Biochemist: The target is a transcription elongation factor GreA/GreB C-terminal domain-containing protein, with this sequence: MNKTHVIEHLRFALEAQLTTAKVAAKTAHDTATHEENIAENKYDTLGLEAAYLAQGQAQRVNDCYKSIELFEPAFNEKPTDKIAIGSLVCLEDDNAAQKWFYLGPAAGGLTVNVKKHAIAVVTPGAPMGKQLLNKQIDDEITLTIAGKAHEYVVVEIL

The starting design is a 92-residue minibinder: GAEAEVARFQRLANEAEDLAEKLGVDEVELFFNPAPDKKVFFTIPDPSQDDADFAKILRKQGKAIPGMPRSYLFDNLDEFEEFVEKLREAAQ

This is the structural model for those sequences.
């Protein structure tokens, strides 16, 4: 696994999410502004609904900007013996199947595909991220997924 | 849950990558976010491959992202799976 390539994919994904959010926000804003200018919209719920949607989309854009800002320091972190923000981690299950995670400051659940490997972002506040933080190679991790316990071993930290 | 959706995404993404090679595209970039929007993003980085059969199918099945060349989205994993089914048909 090449960490530089993973970071490039993550950066692209964060930027694509921001771009998509900006387009959605602009569309919602244009609709709301057009309807507000017609007949004051005081008695027209369509204008109020469009304005509410526009506010929600603007918050989405702001969240995307914050994620990009938070990730830049994480991308610059140097490799360590213990899993920390910015670590690219490989876990191995009982069947020797490998799973890749990036311990990120935001965007939990974002999954990029790099050379047929899925890398999922986990945050320290989420159950998986709480268990990963400060672990070392050969440490064990237990997760409950859909009510069933799964055991993993940390096999690589980049 | 989110873990099942990520696993489904990975299976479909791996198949799409295999079919991309068969259909004239060397490399693809794709990602999925199970929260908040559950969309699949798909890009062909190399502009020289725009006339490959893979690229033609992607343009028909995906929603172009304004301002992002050769980049498409699918609103959910079901739409992404329909795209992969079209790839399978073309590769036969």
């Amino acid at each position: 696994m090449n960490k530089t390539h993973v970071i490039e994919h993550l950066r692209f994904a964060l930027e694509a999410q921001l771009t998509t959010a900006k387009v959605a926000a602009k569309t919602a804003h244009d609709t709301a502004t057009h309807e507000e200018n017609i007949a004051e919209n005081k008695y027209d719920t369509l204008g109020l609904e469009a304005a509410y949607l526009a506010q929600g989309q603007a918050q989405r854009v702001n969240d995307c900007y914050k994620s990009i800002e938070l990730f830049e320091p994480a991308f610059n972190e140097k490799p360590t013996d213990k899993i920390a923000i910015g670590s690219l981690v490989c876990l191995e299950d009982d069947n020797a199947a490998q799973k890749w995670f990036y311990l990120g400051p935001a965007a939990g659940g974002l999954t990029v595909n790099v050379k047929k490997h899925a890398i999922a972002v986990v945050t320290p506040g989420a159950p998986m991220g709480k268990q990963l933080l400060n672990k070392q190679i050969d440490d064990e991790i237990t997760l409950t997924i859909a009510g069933k316990a799964h055991e993993y071993v940390v096999v690589e930290i980049l | 849950g989110a873990e099942a959706e990520v696993a489904r995404f990975q299976r479909l993404a791996n198949e799409a990558e295999d079919l991309a090679e068969k259909l004239g595209v060397d490399e693809v970039e794709l990602f999925f976010n199970p929260a908040p929007d559950k969309k699949v993003f798909f890009t062909i980085p190399d502009p020289s491959q725009d006339d490959a059969d893979f690229a033609k199918i992607l343009r028909k099945q995906g929603k172009a992202i304004p301002g992002m060349p050769r980049s498409y989205l699918f609103d959910n994993l079901d739409e992404f799976e329909e795209f992969v089914e079209k790839l399978r048909e073309a590769a036969q």

Where do they meet?

Structural biologist: The site combines a helical face of the target, including Phe12, Ala13, Ala16, Gln17 and Thr20, with a strand running from Gly109 to Asn113. The binder's first strand pairs with that strand, its first helix lies near target Lys116 and Ala118, and a loop reaches target Arg60. All structures and outcomes here are computational predictions about the interface, not measurements.

Biochemist: Call the best design so far the incumbent, beginning with the starting design. How does the replacement F41E compare?

Structural biologist: It ranks far lower. Phe41, in the binder's second strand, rests against target Thr20, whereas the glutamate variant has no reliably predicted placement. A charged group probably cannot substitute for an aromatic ring against this largely nonpolar face.

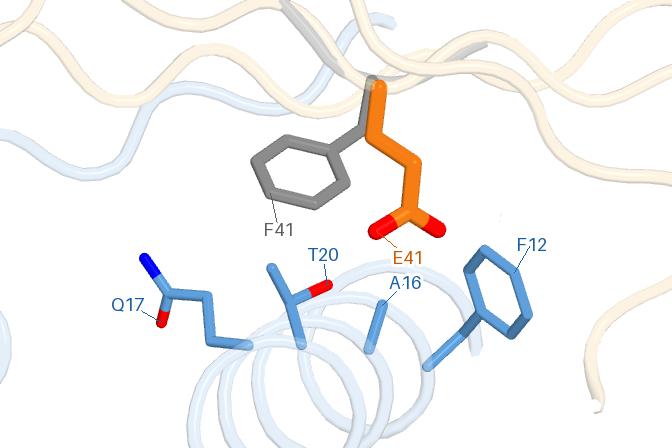
F41E laid onto the earlier design's pose, with the old side chain gray, the new one orange, and target Phe12, Ala16, Gln17 and Thr20 blue. Only one of the repeated predictions is pictured each time, with dashes for its possible hydrogen bonds; the text goes by what most predictions agree on, which may be fewer bonds.

Biochemist: What about L30Y, in the binder's first strand?

Structural biologist: It ranks about level, so the incumbent stays. Tyrosine touches target Asn113 as leucine does, but the backbone hydrogen bond to that residue disappears, as does the contact between binder Phe9 and target Thr111. The contacts don't explain why these losses are tolerated.

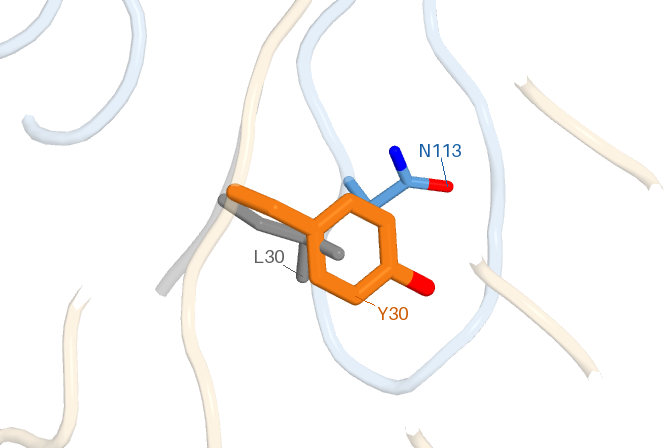
L30Y beside target Asn113.

Biochemist: And its neighbor, with F31M?

Structural biologist: Predicted binding is essentially unchanged, and the replacement isn't kept. Binder Phe31 sits between the target's helix and strand, touching Ala13, Ala16, Gln17, Leu110 and Val112. Methionine reaches all but Ala16, suggesting that a flexible nonpolar chain can stand in for the ring.

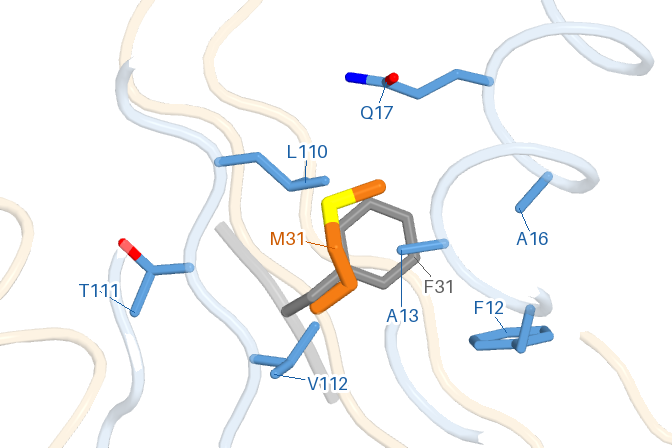
F31M among target Ala13, Ala16, Gln17, Leu110 and Val112.

Biochemist: What does D37G do?

Structural biologist: It ranks alongside the incumbent, which stays. The binder's loop residue Asp37 only grazes target Arg60, and glycine makes no lasting contact. In this design there seems to be little interaction to lose.

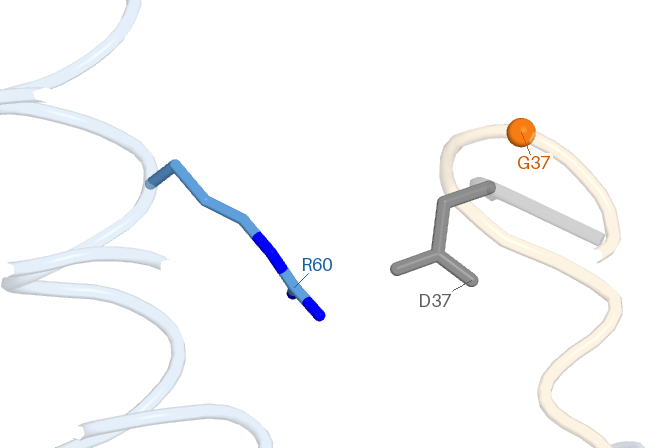
D37G near target Arg60.

Biochemist: How does L30N fare?

Structural biologist: This variant ranks higher and becomes the incumbent. Binder Asn30 keeps the backbone hydrogen bond to target Asn113 while giving up leucine's packing there, and binder Phe41 gains contact with target Phe12. A small polar side chain may suit this polar neighbor while preserving the strand pairing, which tyrosine disturbs.

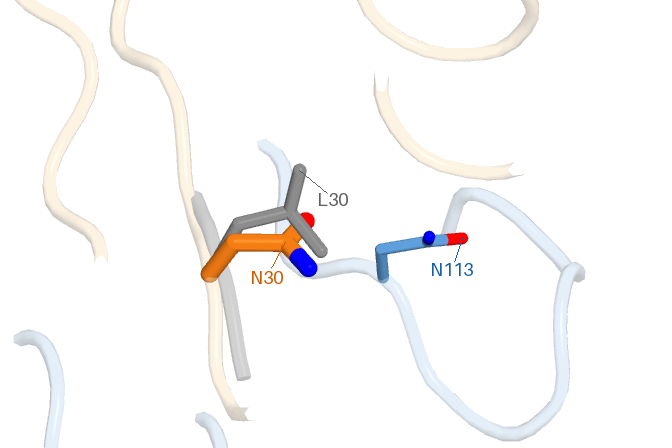
L30N next to target Asn113.

Biochemist: With Asn30 in place, what happens with F9Q?

Structural biologist: It is predicted to diminish binding sharply. Phe9, on the binder's first helix, lies across target Thr111 and Asn113. With glutamine, the complex has no dependable modelled arrangement. My inference is that the broad ring covers the target strand in a way that a narrower, polar chain cannot.

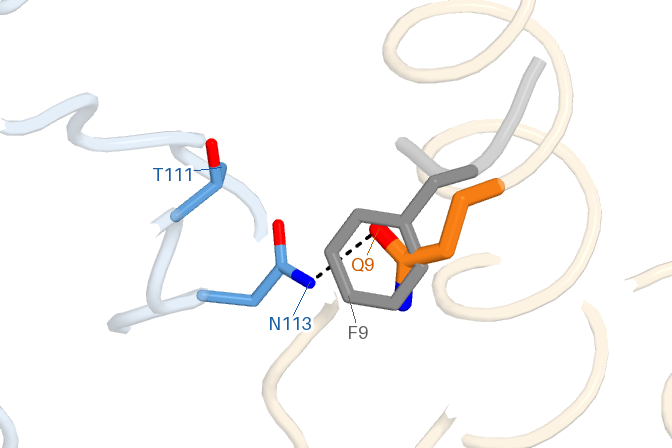
F9Q with target Thr111 and Asn113.

Biochemist: What about F31I?

Structural biologist: That ranks far lower, so Phe31 stays. The ring bridges the target's helix and strand, but the isoleucine variant gives no trustworthy pose to inspect. Since methionine is tolerated, shape is a likelier cause than polarity: isoleucine branches right beside the backbone, where space may be tight.

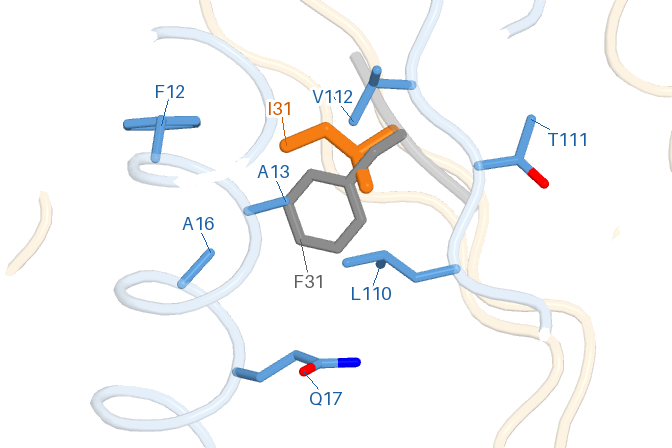
F31I amid target Phe12, Ala13, Ala16, Leu110 and Val112.

Biochemist: And L73F, in the binder's third strand?

Structural biologist: It is predicted to boost binding and is carried forward. Both side chains touch target Thr20, so the differences lie nearby. Binder Phe41 trades target Phe12 for Gln17 and Thr20, while binder Phe31 picks up Phe12. The larger ring may help by rearranging its neighbors against the target helix.

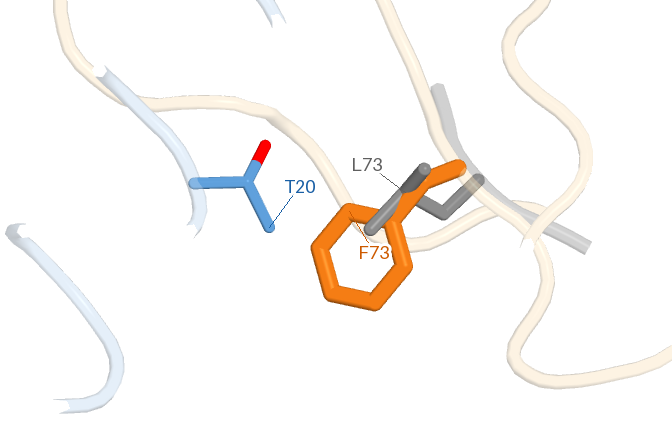
L73F beside target Thr20.

Biochemist: What comes of P36D in the binder's loop?

Structural biologist: The variant ranks higher and takes over as incumbent. Proline simply leans against target Arg60, whereas aspartate forms a salt bridge with it, a plausible source of the gain. Binder Gln10 also gains a hydrogen bond to the backbone of target Lys116, and binder Asn14 one to target Asn113, although binder Phe73 loses touch with target Thr20.

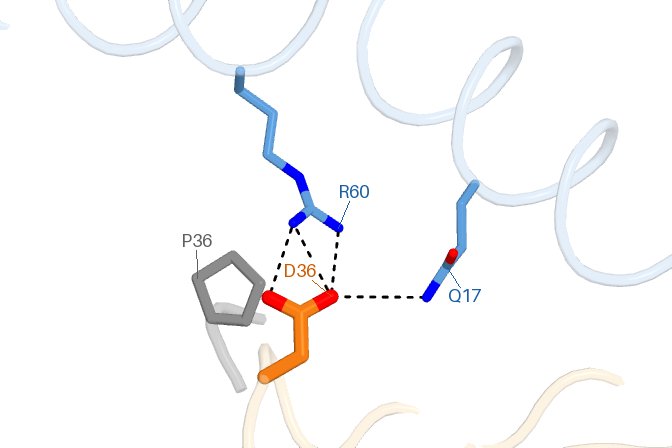
P36D with target Gln17 and Arg60.

Biochemist: How about N33T, in the same loop?

Structural biologist: It ranks far below the incumbent. Binder Asn33 nestles against target Gly109 and Leu110, just past the paired strands, while threonine only brushes target Gln17 and Leu110. Its shorter, branched side chain probably fits this corner poorly.

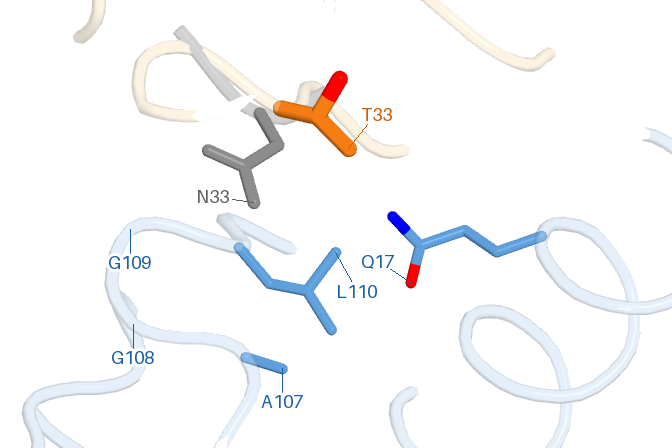
N33T near target Gln17, Gly108, Gly109 and Leu110.

Biochemist: What is the effect of F42V?

Structural biologist: The ranking hardly moves, and Phe42 stays. Neither side chain at this position in the binder's second strand keeps contact with the target. Adjacent strand residues generally point opposite ways, which may explain why position 42 tolerates a change while position 41 appears sensitive.

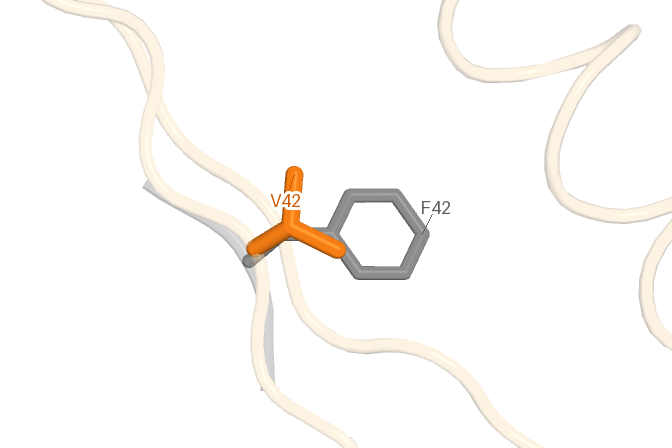
F42V, with no target residue close enough to be drawn.

Biochemist: How does F31I do now that Phe73 and Asp36 are present?

Structural biologist: Again it ranks far lower, this time with contacts to examine. Isoleucine retains target Ala13, Leu110 and Val112 but loses the ring's contacts with Phe12, Ala16 and Gln17. Lost packing may not be the whole reason, since the branch near the backbone could also hinder how the binder's strand settles.

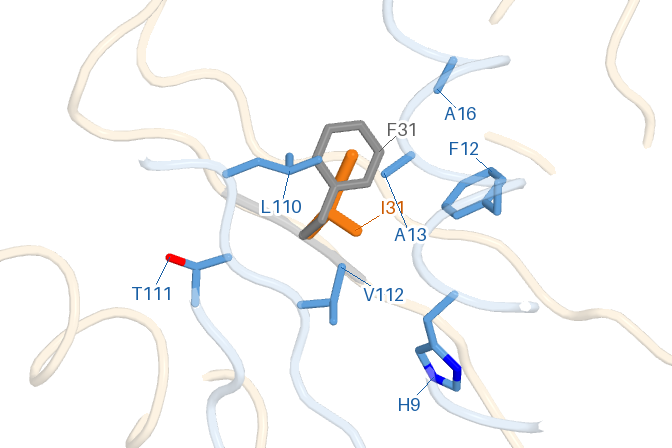
F31I among target His9, Phe12, Ala13, Ala16, Leu110 and Val112.

Biochemist: And A13L, on the binder's first helix?

Structural biologist: It is predicted to diminish binding greatly. Binder Ala13 fits against target Asn113, yet the larger leucine only skims it. Binder Phe9 also loses target Thr111 and Asn113, and binder Gln10 loses its hydrogen bond to target Lys116. The added bulk seems to prop the helix away from the target.

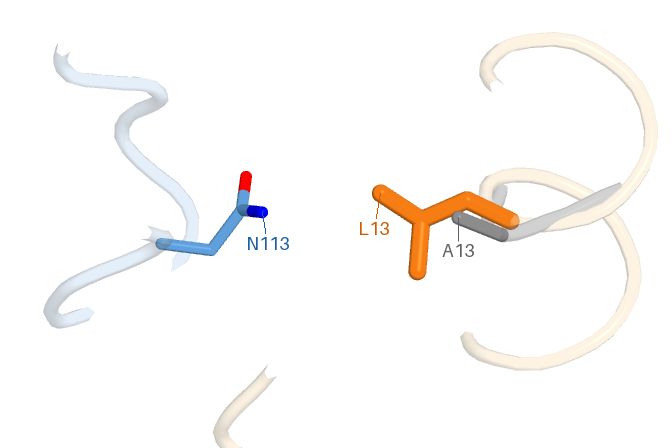
A13L beside target Asn113, with the old binder laid onto the new pose.

Biochemist: What does N33Q give?

Structural biologist: A variant that ranks lower, though the drop is smaller than with threonine. Glutamine keeps contact with target Leu110 but loses Gly109. It carries the same amide as asparagine on a longer chain, so reach appears to matter here as well as chemistry. Asn33 stays.

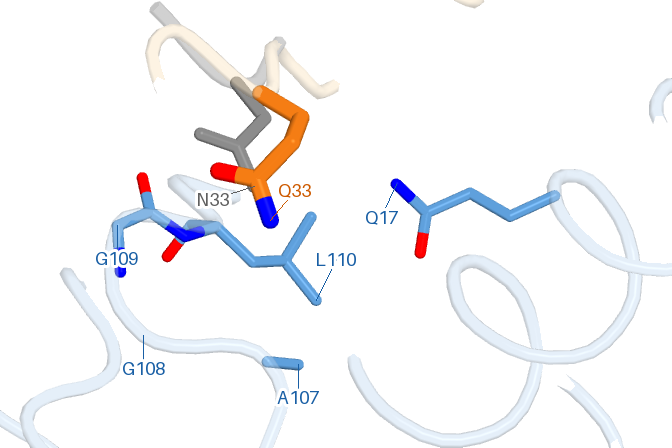
N33Q near target Gly108, Gly109 and Leu110.

Biochemist: How does Q10I compare?

Structural biologist: It ranks roughly even and isn't adopted. Isoleucine on the binder's first helix still touches target Ala118 but cannot make glutamine's hydrogen bond to the backbone of target Lys116. Binder Glu17 gains such a bond, which may compensate.

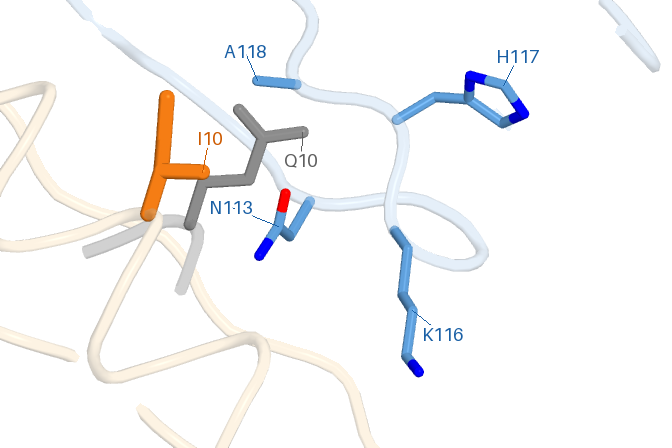
Q10I with target Asn113, Lys116, His117 and Ala118.

Biochemist: What about F31A?

Structural biologist: It ranks higher, making this variant the incumbent. Alanine touches only target Ala13, giving up the ring's contacts with Phe12, Ala16, Gln17, Leu110 and Val112. Meanwhile binder Asn30 gains a hydrogen bond to the backbone of target Asn113, and binder Phe41 regains target Phe12. The gain comes even though binder Glu29 now lies near the similarly charged target Glu8.

Biochemist: How does that square with methionine and isoleucine?

Structural biologist: The amount of packing at position 31 cannot explain the order. One reading is that alanine lets the surrounding sheet settle better, phenylalanine and methionine offset their bulk with contacts, and isoleucine crowds the space beside the backbone.

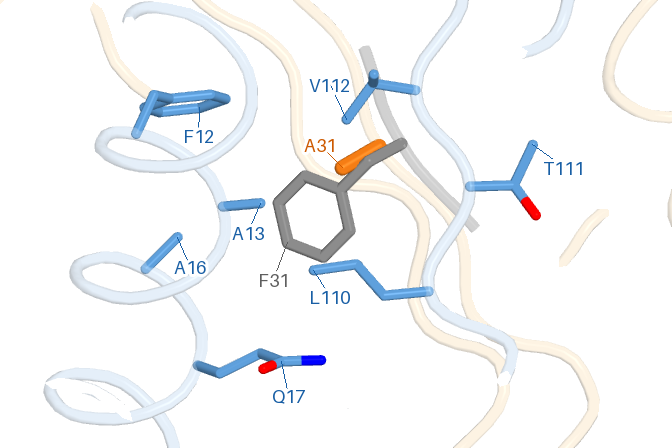
F31A amid target Phe12, Ala13, Ala16, Gln17, Leu110 and Val112.

Biochemist: What happens with E3I?

Structural biologist: Predicted binding stays about the same, and so Glu3 remains. Near the start of the binder's first helix, it makes only glancing contact with target Ile145. Isoleucine finds no consistent partner, so this position looks peripheral.

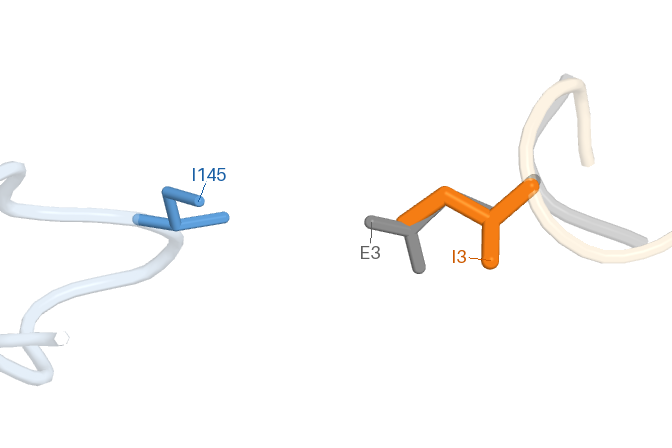
E3I near target Ile145.

Biochemist: And E27K?

Structural biologist: It ranks level with the incumbent and isn't kept. Binder Glu27, in a loop, has no persistent target contact, while lysine forms a salt bridge with target Glu8. An ion pair at the rim may barely repay the cost of shedding water and restraining a flexible side chain.

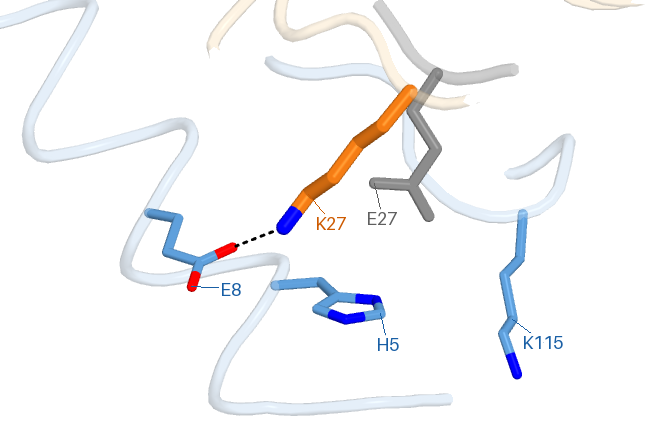
E27K with target His5, Glu8 and Lys115.

Biochemist: Which design is best overall?

Structural biologist: The one carrying L30N, F31A, P36D and L73F. It ranks far higher than the start, and its interface is predicted with confidence. Its sequence is: GAEAEVARFQRLANEAEDLAEKLGVDEVENAFNPADDKKVFFTIPDPSQDDADFAKILRKQGKAIPGMPRSYFFDNLDEFEEFVEKLREAAQ

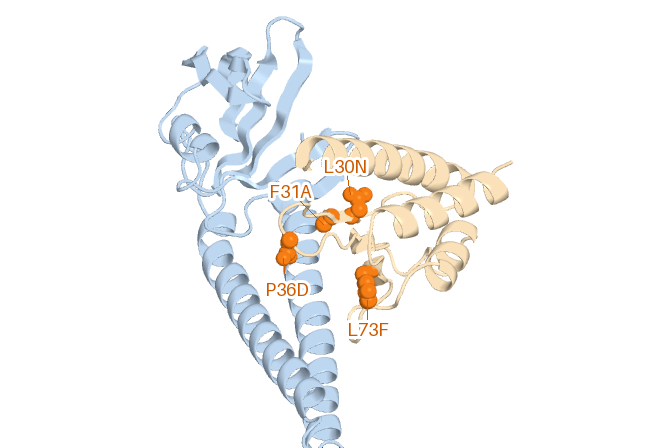
The whole final complex, with the target pale blue, the binder pale orange, and side chains that differ from the start as orange spheres.

Biochemist: So what does this target want from a binder?

Structural biologist: The predictions favor a strand paired with the target's own, with binder Phe32 bonding backbone to backbone with target Thr111, a small polar asparagine at 30 and alanine at 31. Around it they favor aromatic rings: binder Phe9 over target Thr111 and Asn113, binder Phe41 across the target helix from Phe12 to Thr20, and binder Phe73 beside target Thr20. In the binder's loop, Asn33 fits against target Gly108 to Leu110, and an acidic residue at 36 complements target Arg60.

They argue against glutamate at binder position 41, glutamine at 9, branching beside the backbone at 31, added bulk at 13, and a longer or branched side chain at 33. The replacements at 3, 10, 27, 37 and 42 make little difference. For predicted binding, how a side chain lets its neighbors fit seems to matter as much as the contacts it makes itself.